Mutational analysis of an antibody Fv designed against a Paenibacillus immunity 70 family protein

The target is an immunity 70 family protein from Paenibacillus, or possibly one domain of it. The site spans helices, strands and loops, and combines a largely hydrophobic patch with several acidic side chains.

Target sequence: MAVAFKAEFLYYVVGSGSFLHSFFSTIAYRLESKEWGSVYPILMKQLYDSKVESESLPELRNEVVRVREELKLFPPTDIIWDFDDLSKQPPWGDNISPEITSLSNYFVSSEGKDLFNLILMAIDEATEAGITLEITEFP

Starting Fv: VH: DVQLVEPGAELVQPGASVKMSCKASGYTVSKYKMNWEKQRPGKGLEWIGNIRPLYETLNYDDKFKSKATLTIDTSSNTAYMQLSSLTSEDSAVYYCTRSQSLLLAYWGQGTSVTVSS VL: DIVMTQSQKFMSTSVGDRVSITCKASQNVNSYLAWYQQKPGQSPKALIYLASSRHTGVPDRFTGSGSGTDFTLTISNVQSEDLADYFCLQVRSSSYTFGGGTKLEIK

Predicted starting complex, target first:
């Protein structure tokens, strides 16, 4: 089952739900001292748990930009696949592209797109339209 | 309209298992967290755990890890909780609840489980 | 686990009064705190989320306040139908915890 960022009728396809969960897991573990949502509450609590109202999208954007910058300091081997079970590993193990040099560029969608670019595009679309942003299943 | 429908009552014997349903309507069951809570007469609520197929996540309170099993059947849009090794302490009302915006926004009517002595 | 304490187990008030129900967390929960109402013989109903936001359809006489560890549910102009148990819930951690509840009685 694939998941996407959704702005009303537009879908920004990510990949599997477990893959997208690994993005949030890595942030909570590495950037939030294992305290989920303590530093980036709009991203980690509102977007992750439900949806983000248009009034909070500018703050969400700032959080995402900061997360992208901070993850540049972490090697790809610092990935946390599942915050709820630290023994789980990515399905591909260590078999990643040599172009992936940090956690900032580790997350690549099933269509080969940078996940940070996808979420920033989705935020910008929802902001311009004055609508909510959410994560949902992609048919 | 979002609705969560639970069976009203279950009478079960000690040591047995019971599997209760929570039929969702008005939304796709896999999208939001589905939680379960226990309430014994005259006592407060205890959160058991939640499941969210969207992220492939499953969480339990430590007290319920070996007691409860949460599943989702997406084809019937139904959540399930199974309780194993029943004792009199498991006699309670059990609610299913759907999260929205960090709130248990929708509540089932509850399933009253009575473990015969 | 984060322990949620409602030190007032019972409160008695009169129609038209203002009452405040408190909830204290053992650790900082930011604003990840919700309030629920349970009338006799019914399942709980959602009142407040994110400490101060009213759920759809909740009358404006119900207000939530606080952040961090100290939270208050205030009911102004109490009505006879407000007879219920009131519970707080923290959702900051992955393991949610309820307060023990406060029973509001109307004289």
């Amino acid at each position: 089952m694939a998941v996407a960022f959704k702005a009303e009728f537009l879908y920004y396809v990510v990949g599997s739900g477990s893959f997208l969960h690994s993005f949030f897991s890595t942030i909570a573990y590495r950037l939030e001292s294992k305290e989920w949502g303590s530093v980036y509450p709009i991203l980690m609590k509102q977007l992750y748990d439900s949806k983000v109202e248009s009034e909070s999208l500018p703050e969400l954007r700032n959080e995402v930009v900061r997360v992208r910058e901070e993850l540049k300091l972490f090697p790809p081997t610092d990935i946390i696949w599942d915050f709820d079970d630290l023994s789980k590993q990515p399905p591909w193990g260590d078999n990643i592209s040599p172009e992936i040099t940090s956690l900032s560029n580790y997350f690549v969608s099933s269509e080969g797109k940078d996940l940070f670019n996808l979420i920033l595009m989705a935020i910008d679309e929802a902001t311009e339209a004055g609508i909510t942003l959410e994560i949902t299943e992609f048919p | 309209d979002v609705q969560l429908v639970e069976p009203g009552a279950e009478l079960v014997q000690p040591g047995a298992s019971v599997k209760m349903s929570c039929k969702a309507s008005g939304y796709t069951v896999s999208k939001y967290k589905m939680n379960w809570e226990k309430q014994r007469p005259g006592k407060g609520l205890e959160w058991i755990g939640n499941i969210r197929p969207l992220y492939e996540t499953l969480n339990y309170d430590d007290k319920f890890k070996s007691k409860a099993t949460l599943t989702i059947d997406t084809s019937s849009n139904t959540a399930y909780m199974q309780l194993s090794s029943l004792t009199s302490e498991d006699s309670a009302v059990y609610y299913c609840t759907r999260s929205q915006s960090l709130l248990l926004a929708y509540w089932g009517q509850g399933t009253s489980v009575t473990v015969s002595s | 686990d984060i322990v949620m304490t409602q030190s007032q187990k019972f409160m008695s008030t009169s129609v038209g009064d203002r009452v405040s129900i408190t909830c204290k967390a053992s650790q900082n929960v930011n604003s990840y705190l919700a309030w629920y109402q349970q009338k006799p013989g019914q399942s709980p109903k959602a009142l407040i989320y994110l400490a101060s936001s009213r759920h759809t359809g909740v009358p404006d006489r119900f207000t939530g306040s606080g952040s961090g560890t100290d939270f208050t549910l205030t009911i102004s102009n109490v009505q006879s139908e407000d007879l219920a148990d009131y519970f707080c819930l923290q959702v900051r951690s992955s393991s949610y915890t309820f307060g023990g509840g406060t029973k509001l009685e109307i004289k």

Residues are numbered sequentially along each chain, not by an antibody scheme. All structures and binding outcomes here are predicted rather than measured.

In the starting design, CDR-H2 lies against target V3, L20, H21, Y48 and I135. Heavy-chain K31 and K33 form salt bridges with target E134 and D49, respectively, and light-chain R92 pairs with target E35. Each variant is built on and compared with the incumbent, the best design so far.

(1) Heavy-chain S101T and light-chain R92F are modeled together, and they appear to leave binding unaffected. Heavy-chain residue 101 only grazes target S50 as either serine or threonine. In CDR-L3, F92 gives up the salt bridge to target E35 but lies against E35 and S38, keeping its backbone hydrogen bond to target K45. The new packing may offset the lost charge pair. The starting design remains the incumbent.

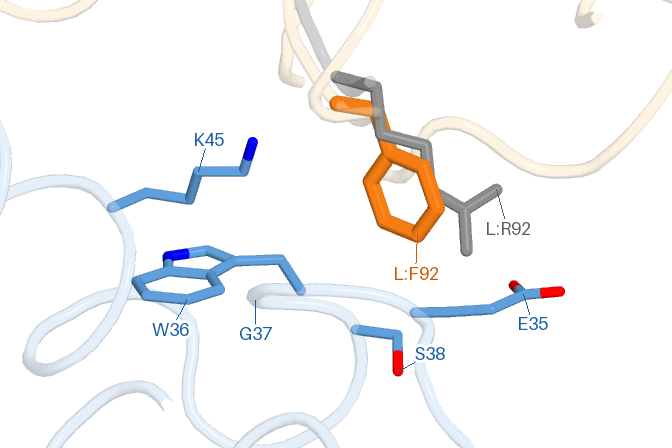
Light-chain R92F is shown near target E35, S38 and K45, with the old side chain gray, the new one orange and target residues blue. Dashes in these pictures mark polar contacts in a single prediction; only those that persist from model to model count as bonds in the text.

(2) The heavy-chain Y55W variant is predicted to bind less tightly than the incumbent. The CDR-H2 tyrosine nestles among target L20, H21, Y48 and I135 and hydrogen-bonds to the Y48 backbone. The variant cannot be placed reliably, but tryptophan lacks the hydroxyl and may be too bulky for this space.

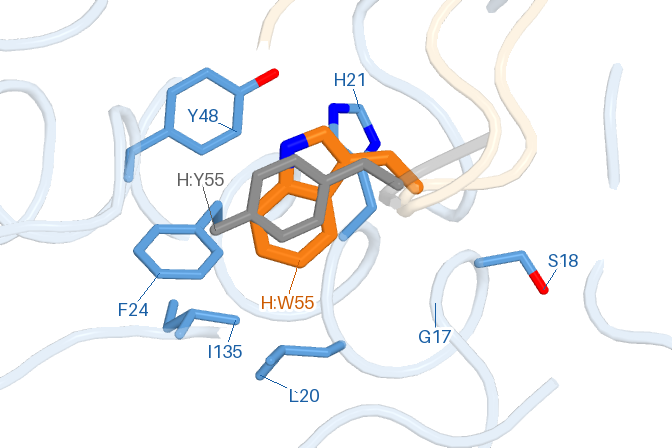
Heavy-chain Y55W is shown with target L20, H21, F24, Y48 and I135.

(3) For this Fv, heavy-chain P53S with Y55I is predicted to hinder binding. Heavy-chain P53 has no persistent target contact, and the variant's binding geometry is uncertain. Losing the tyrosine ring and hydroxyl is a plausible cause, although removing the proline could also loosen CDR-H2.

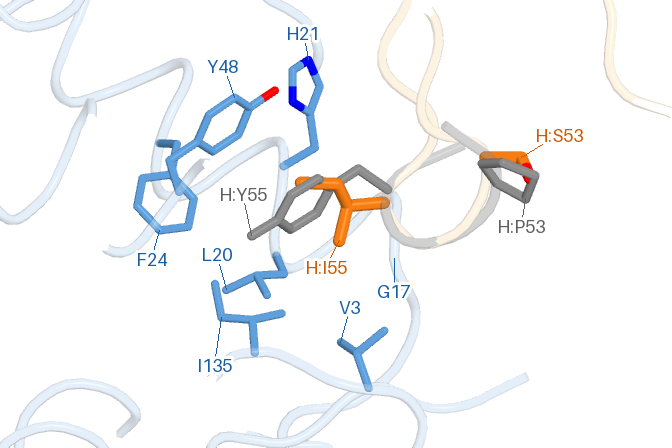
Heavy-chain Y55I and P53S are shown with target V3, L20, H21 and Y48.

(4) The mutation modeled here is heavy-chain R52E, and it appears to impair binding severely. The CDR-H2 arginine donates a hydrogen bond to the backbone of target Y48. No dependable arrangement emerges for the variant, but glutamate cannot serve as that donor and may be repelled by nearby target D49.

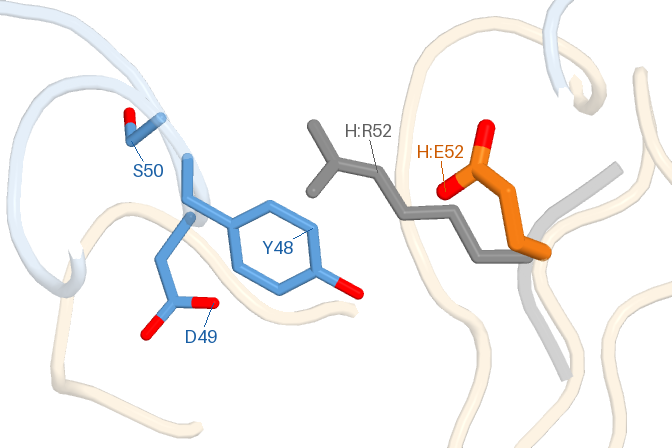
Heavy-chain R52E is overlaid on the incumbent's pose beside target Y48, D49 and S50.

(5) The variant carrying heavy-chain L54F and S101L is expected to bind more weakly than the incumbent. Heavy-chain L54 fits against target V3, I135, T136 and E137, whereas heavy-chain S101 scarcely reaches target S50. Either larger side chain might crowd the interface, but the new contacts are unresolved and the effects cannot be separated.

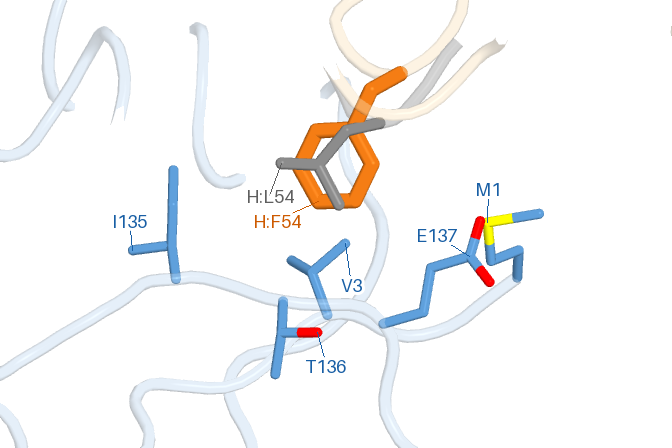
Heavy-chain L54F is shown with target V3, I135, T136 and E137.

(6) Light-chain V91K with R92Y is computed to be binding-neutral. Both positions lose their backbone hydrogen bonds to target K45, and the tyrosine replaces the salt bridge to target E35 with a hydrogen bond and packing. Elsewhere, heavy-chain Y55 reaches target F24 and heavy-chain E56 hydrogen-bonds to target S18, perhaps compensating. Neither mutation is kept.

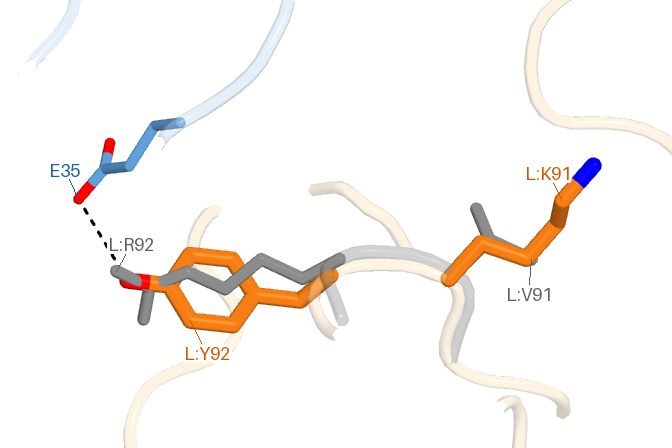
Light-chain R92Y and V91K are shown near target E35, with the incumbent overlaid on the new pose.

(7) Heavy-chain R52Y is modeled with light-chain R92V and S93R, and the combination appears to impair binding greatly. It removes the arginines that engage the target Y48 backbone and target E35, and replaces a serine that only brushes target K45. The variant's placement is unreliable. Variant 4 casts suspicion on the loss of heavy-chain R52, but the light-chain mutations may contribute.

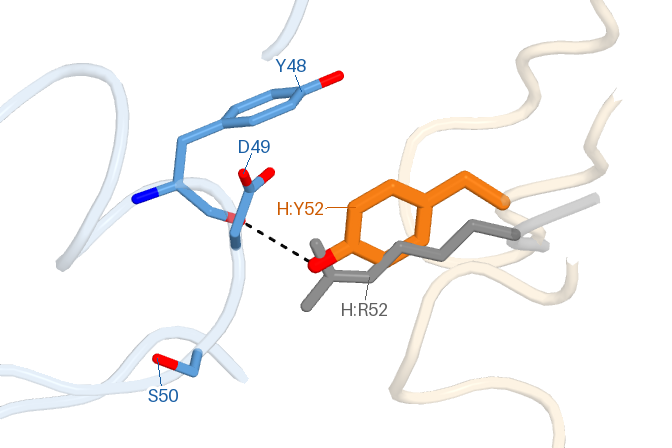
Heavy-chain R52Y is shown with target Y48, D49 and S50.

(8) The variant combining heavy-chain E56N with light-chain V91Q and R92K is predicted to bind about as well as the incumbent. The asparagine hydrogen-bonds to target S18, where glutamate simply packs, and the lysine preserves the salt bridge to target E35. The CDR-L3 backbone bonds to target K45 again disappear, suggesting that they are dispensable. The starting design is retained.

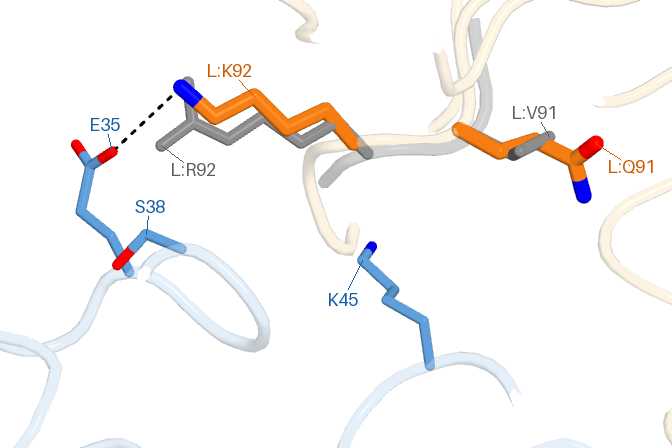
Light-chain R92K and V91Q are shown with target E35, S38 and K45.

(9) For this Fv, heavy-chain K31L with light-chain Y32R is predicted to help binding. In CDR-H1, leucine forfeits the salt bridge to target E134 and lightly contacts target S50, I135 and T136. In CDR-L1, tyrosine against target K45 gives way to arginine against target W36. Heavy-chain Y55 gains contact with target F24 and heavy-chain E56 hydrogen-bonds to target S18, while heavy-chain L102 leaves target K45. The gain may reflect a resettled interface, and this comparison credits neither mutation alone. This variant becomes the incumbent.

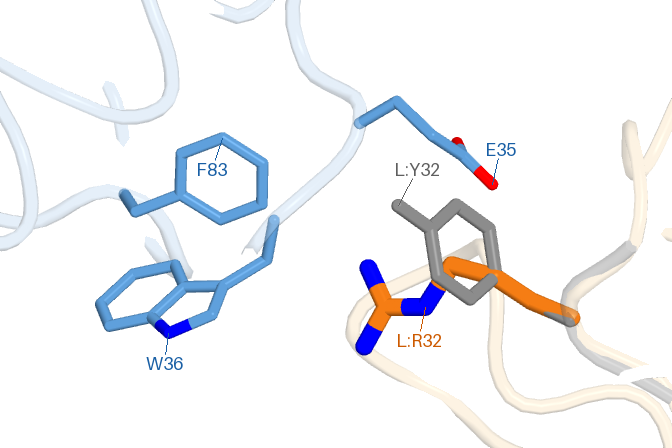
Light-chain Y32R is shown near target E35, W36 and F83, with the earlier Fv overlaid on the new pose.

(10) Heavy-chain S30E and N59I are modeled with light-chain L50Q, and binding appears essentially unchanged. Heavy-chain E30 contacts target M1 but replaces a hydrogen bond to target E137 with a close approach of like charges. Heavy-chain I59 rests against target D84, and light-chain residue 50 stays marginal. Light-chain R32 gains a salt bridge to target E35 and light-chain S94 a hydrogen bond to target D84, while heavy-chain Y32 loses its packing against target D49. Gains and losses plausibly cancel, and the incumbent stands.

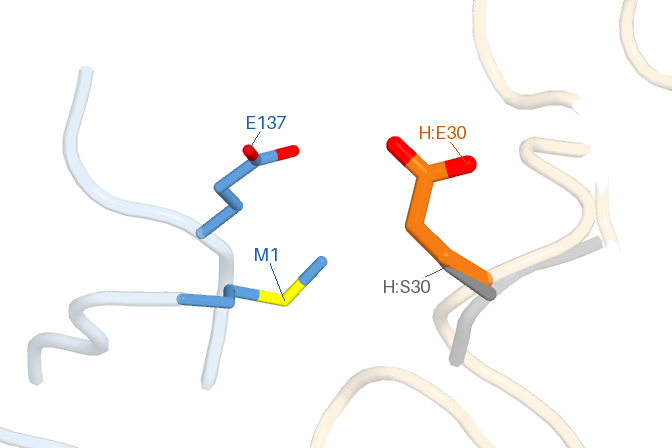
Heavy-chain S30E is shown with target M1 and E137.

(11) The heavy-chain S101G variant is predicted to bind more tightly than the incumbent. This CDR-H3 position hydrogen-bonds to target D49 through its backbone both before and after mutation, and light-chain R32 gains a salt bridge to target E35. Glycine's small size and conformational freedom may let the loop settle more comfortably. The mutation is carried forward.

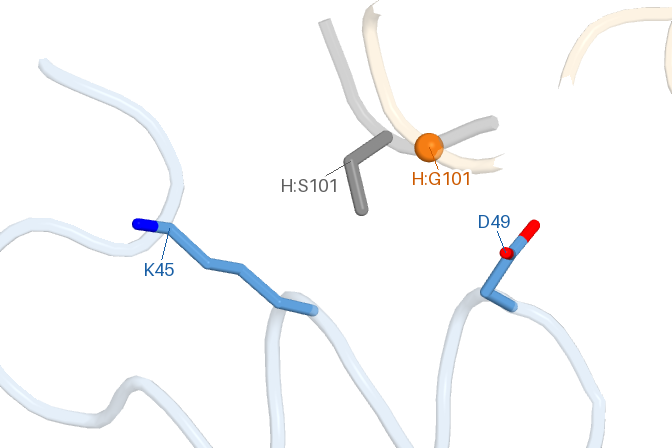
Heavy-chain S101G is shown with target K45 and D49.

(12) Heavy-chain L54F on its own is computed to hinder binding markedly. Phenylalanine keeps leucine's contacts with target V3, I135 and T136 and adds E137, while heavy-chain R52 engages target Y48 more extensively. However, heavy-chain L31 and R52 lose their hydrogen bonds to target S50, and heavy-chain E56 no longer packs against target G17. The larger ring seems to gain contact at its neighbors' expense.

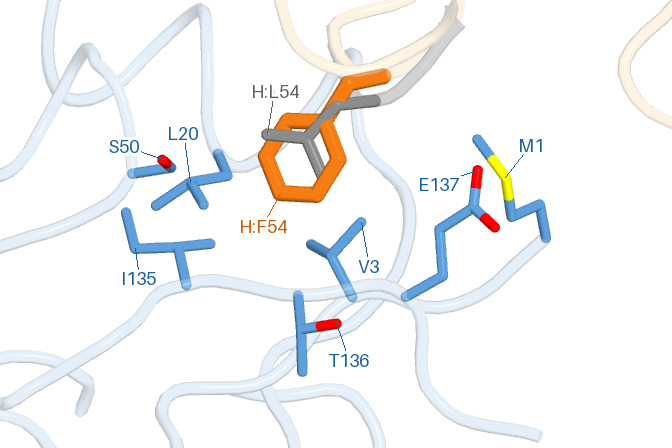
Heavy-chain L54F is shown with target V3, S50, I135, T136 and E137.

(13) Heavy-chain P53L and light-chain V29I are modeled together and appear to leave binding as it is. Neither position consistently touches the target before or after mutation, which fits the neutral result. The incumbent is unchanged.

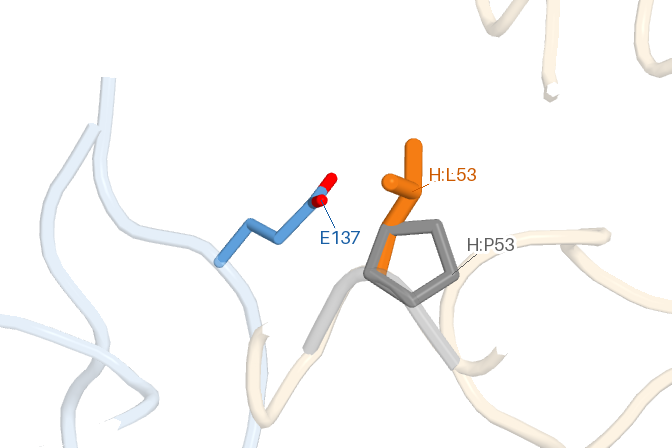
Heavy-chain P53L is shown with target E137.

(14) The variant joining heavy-chain P53L to light-chain N30V and L50G is expected to bind more strongly than the incumbent. The valine only skims target E35, to which the asparagine hydrogen-bonds, and the other positions make no lasting target contact in either design. The contacts therefore do not explain the gain. All three mutations enter the incumbent.

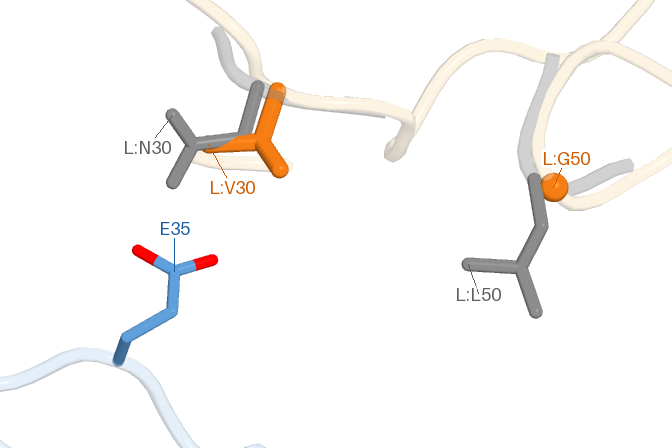
Light-chain N30V and L50G are shown with target E35.

(15) For this Fv, heavy-chain L31K with E56G is predicted to hinder binding severely. Lysine restores the salt bridge to target E134 and still contacts target T136, but the backbone hydrogen bond to target S50 is lost. Glycine removes the glutamate's packing and hydrogen bonds at target G17 and S18. Although heavy-chain Y55 gains a backbone bond to target S18, heavy-chain R52, heavy-chain G101 and light-chain R32 lose their bonds to target S50, D49 and E35, respectively. Either mutation could drive this broad disruption.

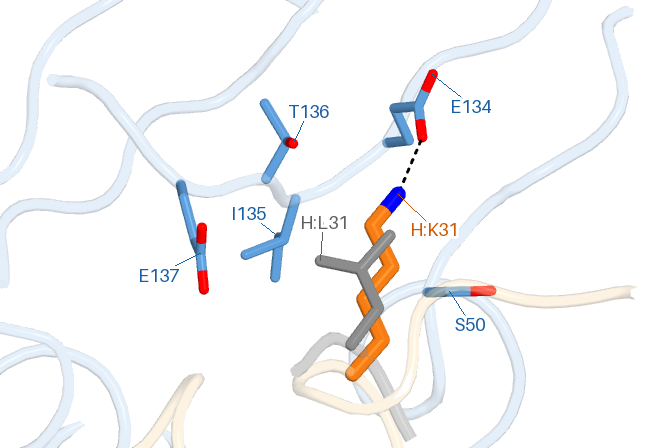
Heavy-chain L31K is shown with target S50, E134 and T136.

(16) The mutation modeled here is light-chain R32Y, and it appears to impair binding greatly. Tyrosine keeps the hydrogen bond to the target W36 backbone but merely rests against target E35, where arginine forms a salt bridge. Heavy-chain E56 also loses its bond to the target G17 backbone. This isolated reversion suggests that the positive charge matters in this background, and the arginine is retained.

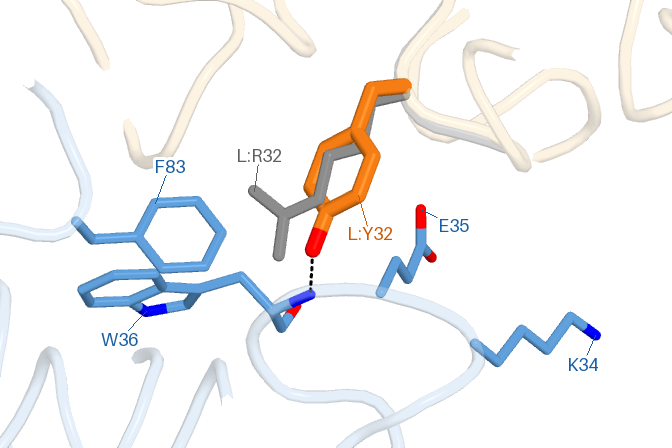
Light-chain R32Y is shown near target K34, E35 and W36, with the incumbent overlaid on the new pose.

The best design overall is variant 14, which carries heavy-chain K31L, P53L and S101G and light-chain N30V, Y32R and L50G. It is predicted to bind far better than the starting Fv, with moderate confidence in the modeled interface.

Final Fv: VH: DVQLVEPGAELVQPGASVKMSCKASGYTVSLYKMNWEKQRPGKGLEWIGNIRLLYETLNYDDKFKSKATLTIDTSSNTAYMQLSSLTSEDSAVYYCTRSQGLLLAYWGQGTSVTVSS VL: DIVMTQSQKFMSTSVGDRVSITCKASQNVVSRLAWYQQKPGQSPKALIYGASSRHTGVPDRFTGSGSGTDFTLTISNVQSEDLADYFCLQVRSSSYTFGGGTKLEIK

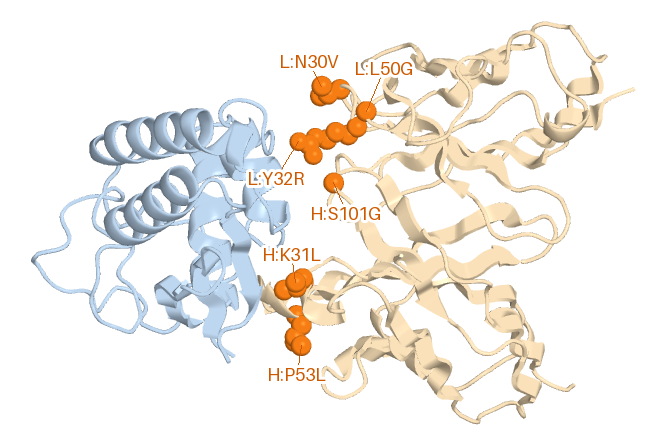
The final complex is shown with the target pale blue, the Fv pale orange and side chains that differ from the start as orange spheres.

The predictions favor an interface centered on CDR-H2. Heavy-chain Y55 supplies a ring for target L20, H21, F24 and Y48 and a hydrogen bond to the Y48 backbone. Heavy-chain L54 provides a moderately sized aliphatic group for target V3, I135 and T136, and heavy-chain R52 donates hydrogen bonds to target Y48 and S50. Heavy-chain position 56 seems to suit a polar partner for target S18: glutamate is retained, and asparagine is tolerated in one combination.

Around this core, the models favor arginine at light-chain position 32, facing target E35 and W36, and glycine at heavy-chain position 101, whose backbone meets target D49. Leucine at heavy-chain position 31 accompanies the better designs but is never tested alone. Light-chain position 92 is more permissive, accepting lysine or an aromatic residue alongside other mutations. The predictions argue against replacing heavy-chain R52, heavy-chain Y55 or light-chain R32, enlarging heavy-chain L54 to phenylalanine, or gaining a local contact at the cost of the hydrogen bonds to target S50.